# Designing a minibinder against a carboxymuconolactone decarboxylase-like domain-containing protein

Target sequence: MSRTHRTQTLDREVGRAMSALSAAAKRGFGDPALAELVMIRASQLNHCAFCLDMHLRLAGEHGGSEERIALLDAWEEAGDRYSERERAALALTEAVTVLTDGFVPDEVYDFAAEHFDQGELAHLIGLITVINGWNRLMVSRRVPPGGYRP

Starting 64-residue binder: SAEEREQAINAVYVEAARQSGQPYLMKLIVYDALEDVDLSELSDEEFAEFLQRLRDALEEEINQ

Here is the predicted structure of the unmutated complex.
């Protein structure tokens, strides 16, 4: 067992601000099914089990197929199971999440700009930012998976 | 049992998350409430009181 006590306390003002950012990014992005794929991918990369479990369930609610979800961590090799728009979002998700591995290379950004207008792209970047924030909050507190079940 | 207590807490959480549409915030409130509590050391009466305080905290946030 870990001997390190990790604070579970979060200032309510910080928590509300994170929730408001989440809502704004999702609403402005306007594509709930793709948003869930983005959130799953970021959560895979950051190893956030709580976030991953929750977003896998939400993806099912938006019509995500079990096959597409199962292949997501290998999306680059998954052929035509992901549209060019989806691939652009996933590539950007990886570049923004693993920021220091290339600092969002121009070719990744340019590919996203081919498939998202300026407003959509801004909200996509916001969405990636917010899920990375939730990943960090949950992992820092060692929040386990399994708590999001009806 | 410890499993029954965890299930009861989770049921309270799930309802709040569904009602508010804010599952991350509700989860953090649950963990905040658990910070100073050892669930294995509570009597059944103390656990019932804890669970009611948790419901009240979640409802207070929802009704902001």
């Amino acid at each position: 067992m870990s001997r390190t006590h990790r604070t579970q306390t979060l200032d309510r003002e910080v928590g509300r601000a994170m929730s408001a950012l989440s809502a704004a990014a999702k609403r402005g992005f306007g594509d709930p099914a793709l948003a869930e794929l983005v959130m799953i991918r970021a959560s895979q990369l950051n190893h956030c089990a709580f976030c991953l479990d929750m977003h896998l369930r939400l993806a099912g609610e938006h019509g995500g197929s079990e096959e597409r979800i199962a292949l997501l961590d290998a999306w680059e090799e998954a052929g035509d199971r992901y549209s060019e728009r989806e691939r652009a979002a996933l590539a950007l998700t990886e570049a923004v999440t693993v920021l220091t591995d290339g600092f969002v290379p121009d070719e990744v950004y340019d590919f996203a700009a081919e498939h998202f207008d300026q407003g959509e792209l801004a909200h996509l970047i916001g969405l990636i930012t917010v899920i990375n924030g939730w990943n960090r909050l949950m992992v820092s507190r060692r929040v386990p998976p399994g708590g999001y079940r009806p | 049992s410890a499993e029954e207590r965890e299930q009861a807490i989770n049921a309270v959480y799930v309802e709040a998350a569904r009602q508010s549409g804010q599952p991350y915030l509700m989860k953090l409130i649950v963990y905040d409430a658990l910070e100073d509590v050892d669930l294995s050391e509570l009597s059944d009466e103390e656990f019932a009181e804890f669970l009611q305080r948790l419901r009240d905290a979640l409802e207070e946030e929802i009704n902001q």

All structures and outcomes here are computed predictions, not measurements.

## 1. Asn10Tyr

Does Asn10Tyr, in the binder's first helix, gain or lose affinity? Asn10 rests against target Gly147.

It is predicted to lose affinity. No reliable pose emerges, perhaps because the ring is too bulky so near the target's backbone.

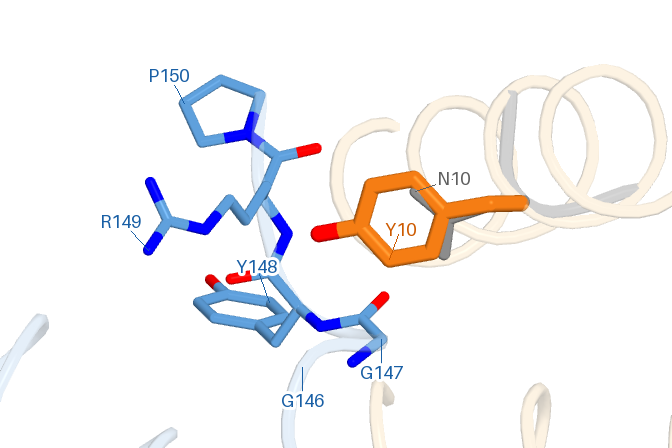
Asn10Tyr is overlaid on the earlier pose near target Gly147 and Tyr148, with the old side chain gray, the new orange and the target blue. Throughout, dashed lines are the polar contacts of just the one model drawn; only those that persist from model to model count as bonds in the text.

## 2. Tyr13Phe

How does Tyr13Phe change affinity? Tyr13, in helix 1, touches target Gly147 and Tyr148.

It probably leaves affinity unchanged, so the incumbent, the best design so far, stays. Phenylalanine keeps both contacts, suggesting that the hydroxyl is dispensable.

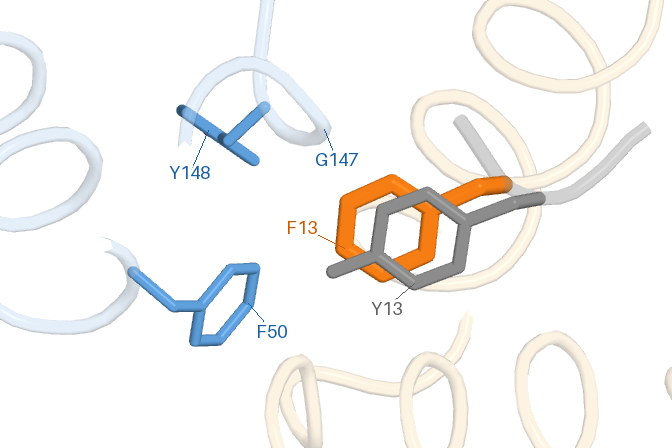
Tyr13Phe is shown with target Phe50, Gly147 and Tyr148.

## 3. Ile29Asp

Is Ile29Asp a poorer binder than the incumbent? Ile29, in helix 2, leans on target Arg12.

Yes, it is predicted to be poorer, with no dependable pose. Aspartate could pair with arginine, but losing nonpolar surface may cost more.

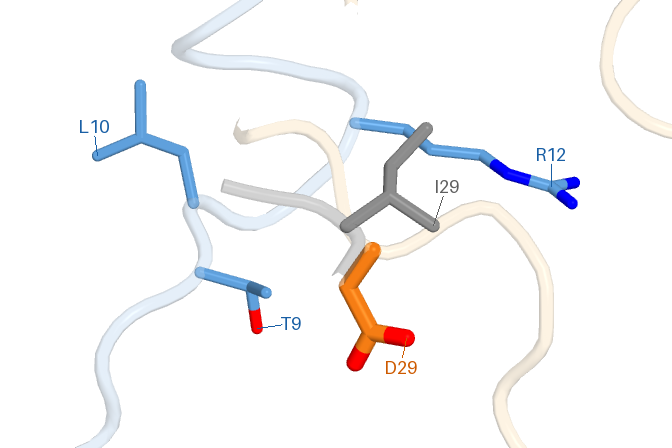
Ile29Asp is shown with target Thr9, Leu10 and Arg12.

## 4. Asn10Asp, Tyr31Ile and Glu35Asp

Do these changes give the target a stronger partner? Asn10 touches target Gly147. In helix 2, Tyr31 meets target Gln8, Val143 and Pro144, and Glu35 hydrogen-bonds to target Thr9.

Yes, a stronger one is predicted, and it becomes the incumbent. Asp10 stays against Gly147, Ile31 touches target Gln8 and Arg141, and Asp35 meets Gln8. Smaller side chains may fit better here, but no single change can be credited.

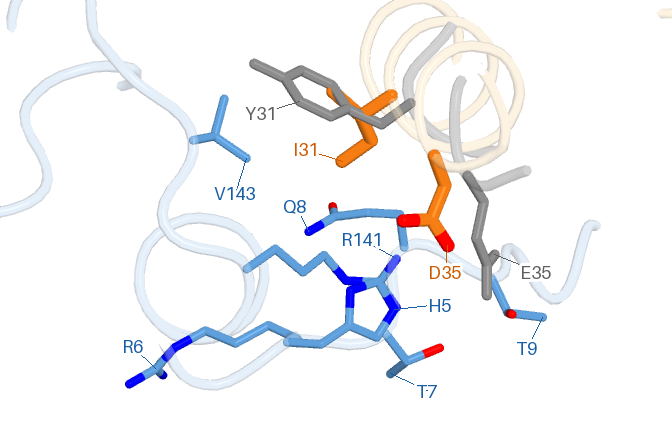
Tyr31Ile and Glu35Asp are shown with target Gln8, Thr9, Arg141 and Val143.

## 5. Tyr24Phe

Does Tyr24Phe make a better binder? Tyr24, in helix 2, nestles among target Phe50, Cys51, Met54, His55, Trp134 and Met138, hydrogen-bonding to His55.

No, the prediction is a worse one. Phenylalanine keeps those neighbors but loses the hydrogen bond, which likely explains the drop.

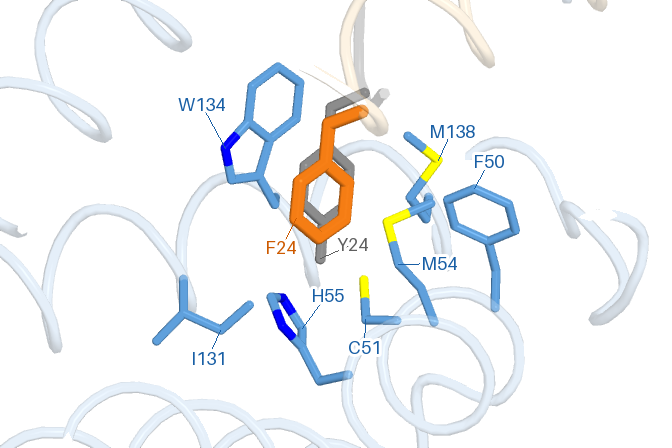
Tyr24Phe is shown with target Phe50, Met54, His55 and Trp134.

## 6. Val14Ser

Would Val14Ser improve the binder? Val14, in helix 1, lies against target Tyr148.

Probably, yes, and the change is kept. Serine hydrogen-bonds to the backbone of target Gly147 and Arg149, so a small polar group seems to suit this loop.

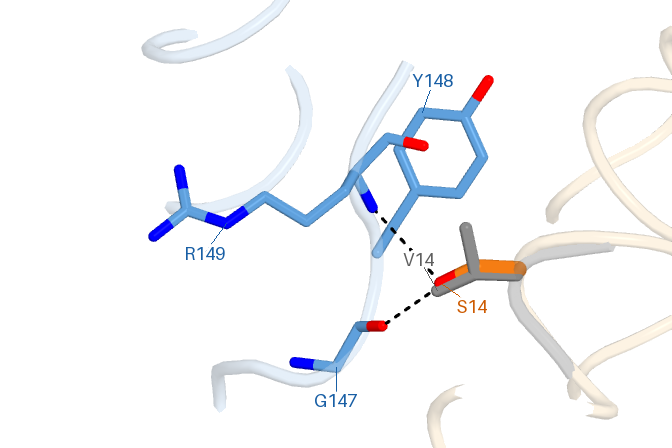
Val14Ser is shown with target Gly147, Tyr148 and Arg149.

## 7. Leu25Tyr

Does Leu25Tyr gain or lose affinity? Leu25, in helix 2, touches target Gly15 and Arg16.

Neither: predicted affinity is about the same, and leucine stays. Tyrosine also reaches target Leu10 and Ser19, but binder Ile29 loses target Arg12. Gains and losses may cancel.

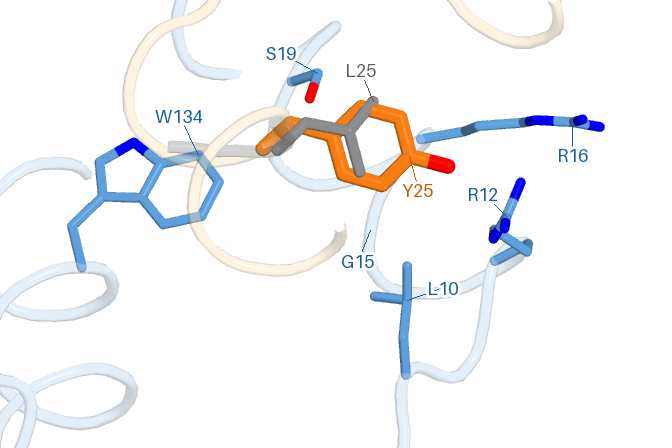
Leu25Tyr is shown with target Leu10, Gly15, Arg16 and Ser19.

## 8. Ser14Glu and Tyr24Val

How does this pair change affinity? Ser14 bonds to the backbone of target Gly147 and Arg149, while Tyr24 fills the pocket around target His55.

It probably lowers affinity sharply. Glu14 trades its backbone bonds for a salt bridge to Arg149, and Val24 loses target Phe50, Cys51 and His55. An underfilled pocket is a plausible cause, though either change could contribute.

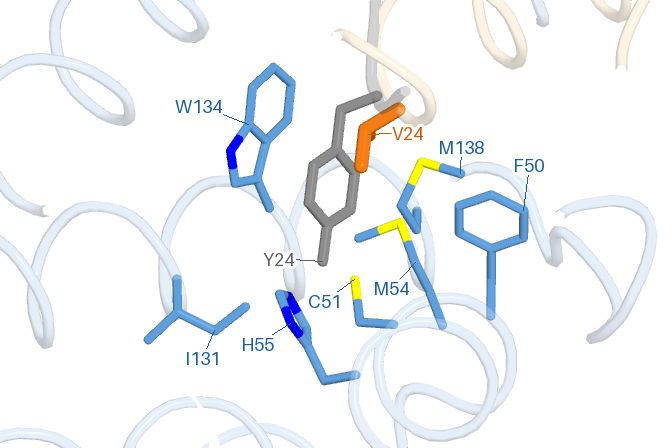
Tyr24Val is shown with target Phe50, Cys51, Met54 and His55.

## 9. Ala17Trp, Leu28Asn and Asp35Leu

Is this variant a poorer binder than the incumbent? Ala17, in helix 1, touches target Tyr148. In helix 2, Leu28 meets target Leu10, Met138 and Arg141, and Asp35 touches target Gln8 and hydrogen-bonds to His5.

Yes, it is predicted to be far poorer. Trp17 adds target Met54 and Leu58, Asn28 hydrogen-bonds to Arg141 but leaves Met138, and Leu35 loses the His5 bond. Putting a polar group on a greasy patch may hurt, but the effects cannot be separated.

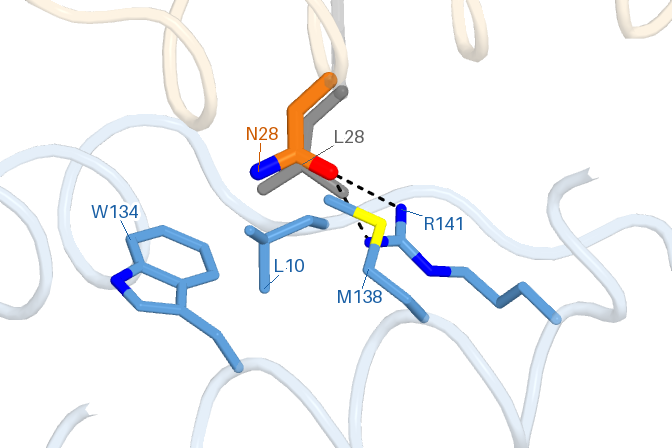
Leu28Asn is shown with target Leu10, Trp134, Met138 and Arg141.

## 10. Asp35His

Does Asp35His give the target a stronger partner? Asp35 hydrogen-bonds to target His5 and touches Gln8.

No, an equivalent one is predicted, so aspartate stays. Histidine keeps only Gln8, suggesting that the His5 bond adds little in this design.

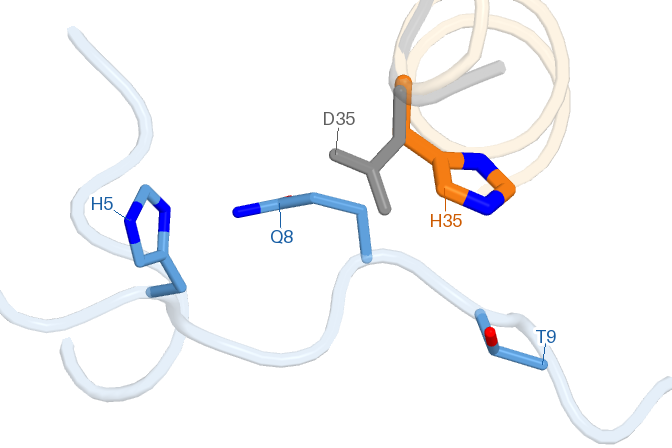
Asp35His is shown with target His5, Gln8 and Thr9.

## 11. Lys27Met and Ala57Glu

Do these changes make a better binder? Lys27, in helix 2, lies against target Phe50 and Val143. Ala57, in helix 3, only grazes target Arg12.

Yes, by prediction they do, and both carry forward. Met27 keeps the same nonpolar neighbors without a charge, while Glu57 forms a salt bridge with Arg12. Binder Asp35 also pairs with target Arg141. Either change could account for the gain.

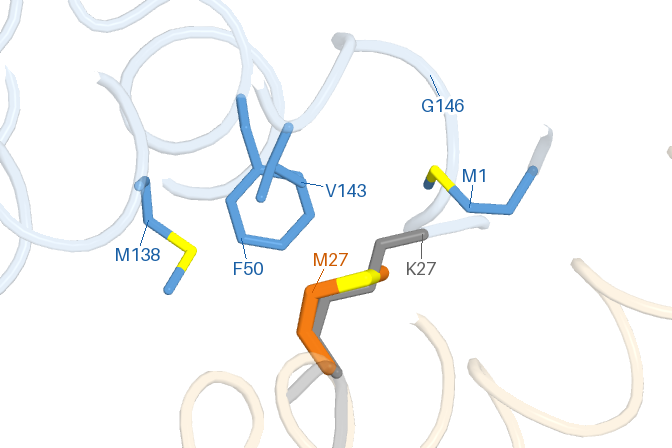
Lys27Met is shown with target Phe50, Met138 and Val143.

## 12. Gln7Ala and Leu25Tyr

Would this pair improve the binder? Gln7, in helix 1, has no lasting target contact, and Leu25 touches target Gly15 and Arg16.

Probably not; it looks worse. Ala7 just brushes target Arg149, and Tyr25 adds target Arg12 and Ser19. These contacts do not explain the decline.

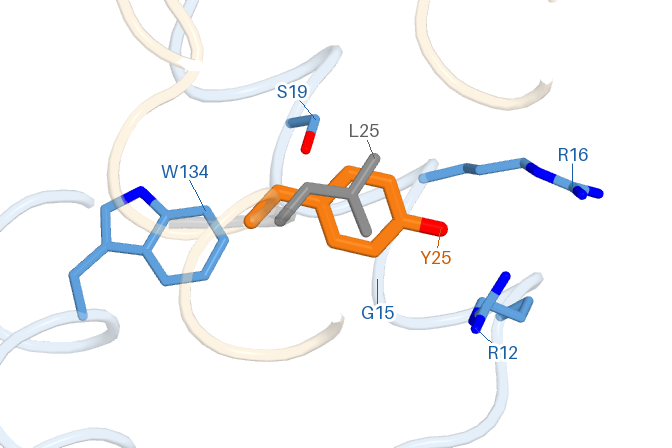
Leu25Tyr is shown with target Arg12, Gly15, Arg16 and Ser19.

## 13. Leu25Tyr

Does Leu25Tyr alone gain or lose affinity in the present incumbent? Leu25 still meets target Gly15 and Arg16.

It is predicted to lose affinity. Tyrosine keeps those neighbors, but binder Ile29 again loses target Arg12. The ring may disturb nearby packing, at a cost that depends on the surrounding design, since it was neutral earlier.

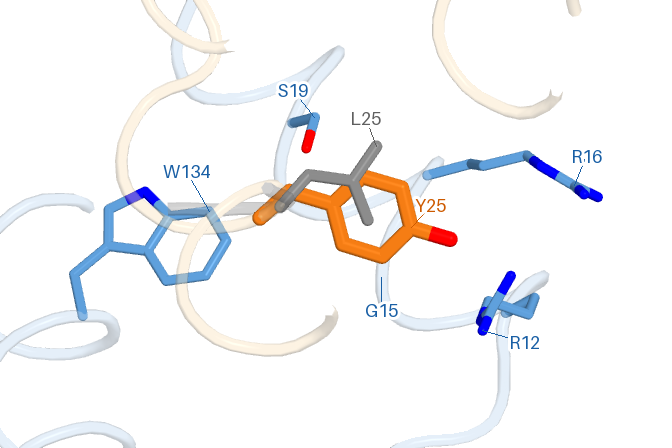
Leu25Tyr is shown with target Arg12, Gly15 and Arg16.

## 14. Leu25Trp, Glu57Phe and Glu61Phe

How do these changes affect affinity? Leu25 touches target Gly15 and Arg16. In helix 3, Glu57 forms a salt bridge with target Arg12, and Glu61 with both Arg12 and Arg16.

They probably lower it greatly. All the new rings touch Arg12, but the salt bridges vanish. Lost charge pairing is a likely cause, although tryptophan's bulk may contribute.

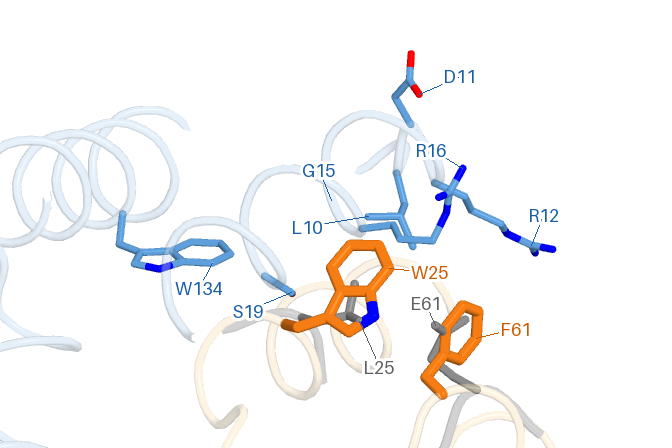
Leu25Trp and Glu61Phe are shown with target Arg12, Gly15 and Arg16.

## 15. Arg18Tyr, Leu25Phe and Leu28Arg

Is this variant a poorer binder than the incumbent? Arg18, in helix 1, touches target Tyr148 and hydrogen-bonds to the Arg149 backbone. Leu25 meets target Gly15 and Arg16, and Leu28 meets target Trp134 and Met138.

Yes, it is predicted to be far poorer, with no credible pose. Burying arginine against a nonpolar patch could be costly, but the other changes may share the blame.

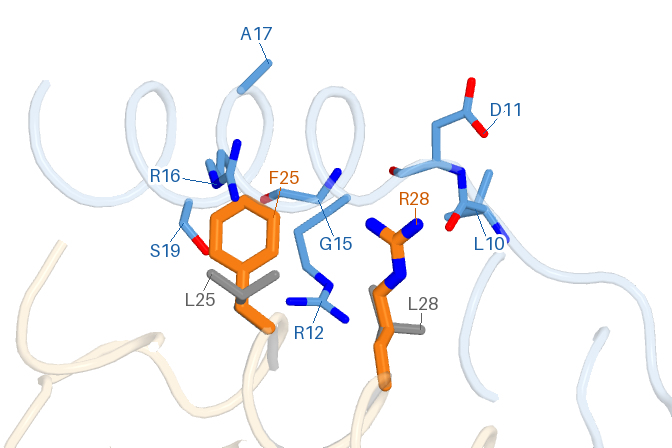
Leu28Arg and Leu25Phe are overlaid on the earlier pose near target Leu10, Arg12, Gly15 and Arg16.

## 16. Leu34Val

Does Leu34Val give the target a stronger partner? Leu34, in helix 2, makes only glancing contact with target Arg3.

Yes, a stronger one is predicted, and valine is kept. It sits against target Met1, Ser2 and Arg3, while binder Glu6 gains target Met1 and binder Asp35 hydrogen-bonds to target Thr4. The shorter side chain may let the target's N-terminal tail settle closer.

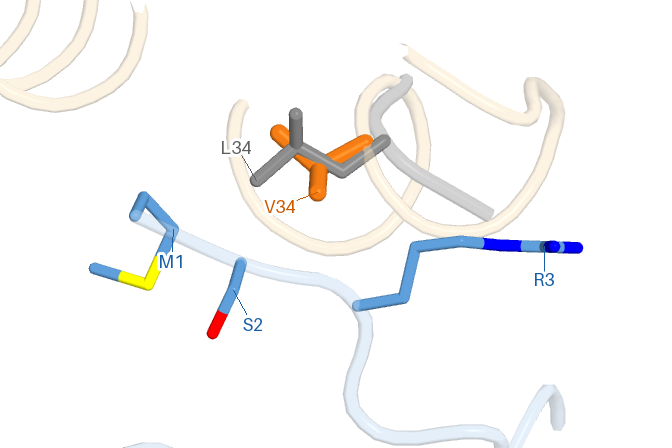
Leu34Val is shown with target Met1, Ser2 and Arg3.

## What the target wants

The best design overall is predicted to bind far better than the start. It carries Asn10Asp, Val14Ser, Lys27Met, Tyr31Ile, Leu34Val, Glu35Asp and Ala57Glu.

Final sequence: SAEEREQAIDAVYSEAARQSGQPYLMMLIVIDAVDDVDLSELSDEEFAEFLQRLRDELEEEINQ

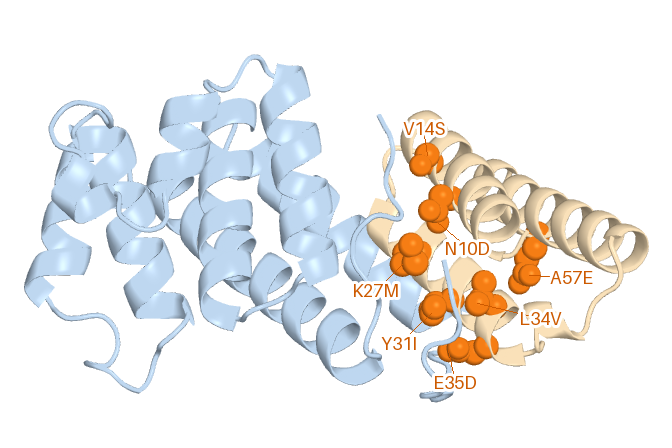
The final complex shows the target in pale blue and the binder in pale orange, with changed side chains as orange spheres.

The predictions favor binder Tyr24 at the center, its ring in the target's largely nonpolar pocket and its hydroxyl bonded to target His55. Around it they favor aliphatic side chains: binder Leu25 against target Gly15, Leu28 against target Trp134 and Met138, and Ile29 against target Arg12. Binder Met27 beside target Phe50 and acids at binder positions 57 and 61, facing target Arg12 and Arg16, also appear suitable, though these were tested only in combinations.

Along the target's Gly147 to Arg149 loop, the predictions favor serine at binder position 14 and accept either tyrosine or phenylalanine at 13. The target's N-terminal tail appears to prefer compact valine at binder position 34.

They disfavor tyrosine at binder position 10, aspartate at 29 and removal of the Tyr24 hydroxyl, and rings at 25 never help. With less certainty, they also argue against polar or charged residues at 28 and against replacing the helix 3 acids with aromatics.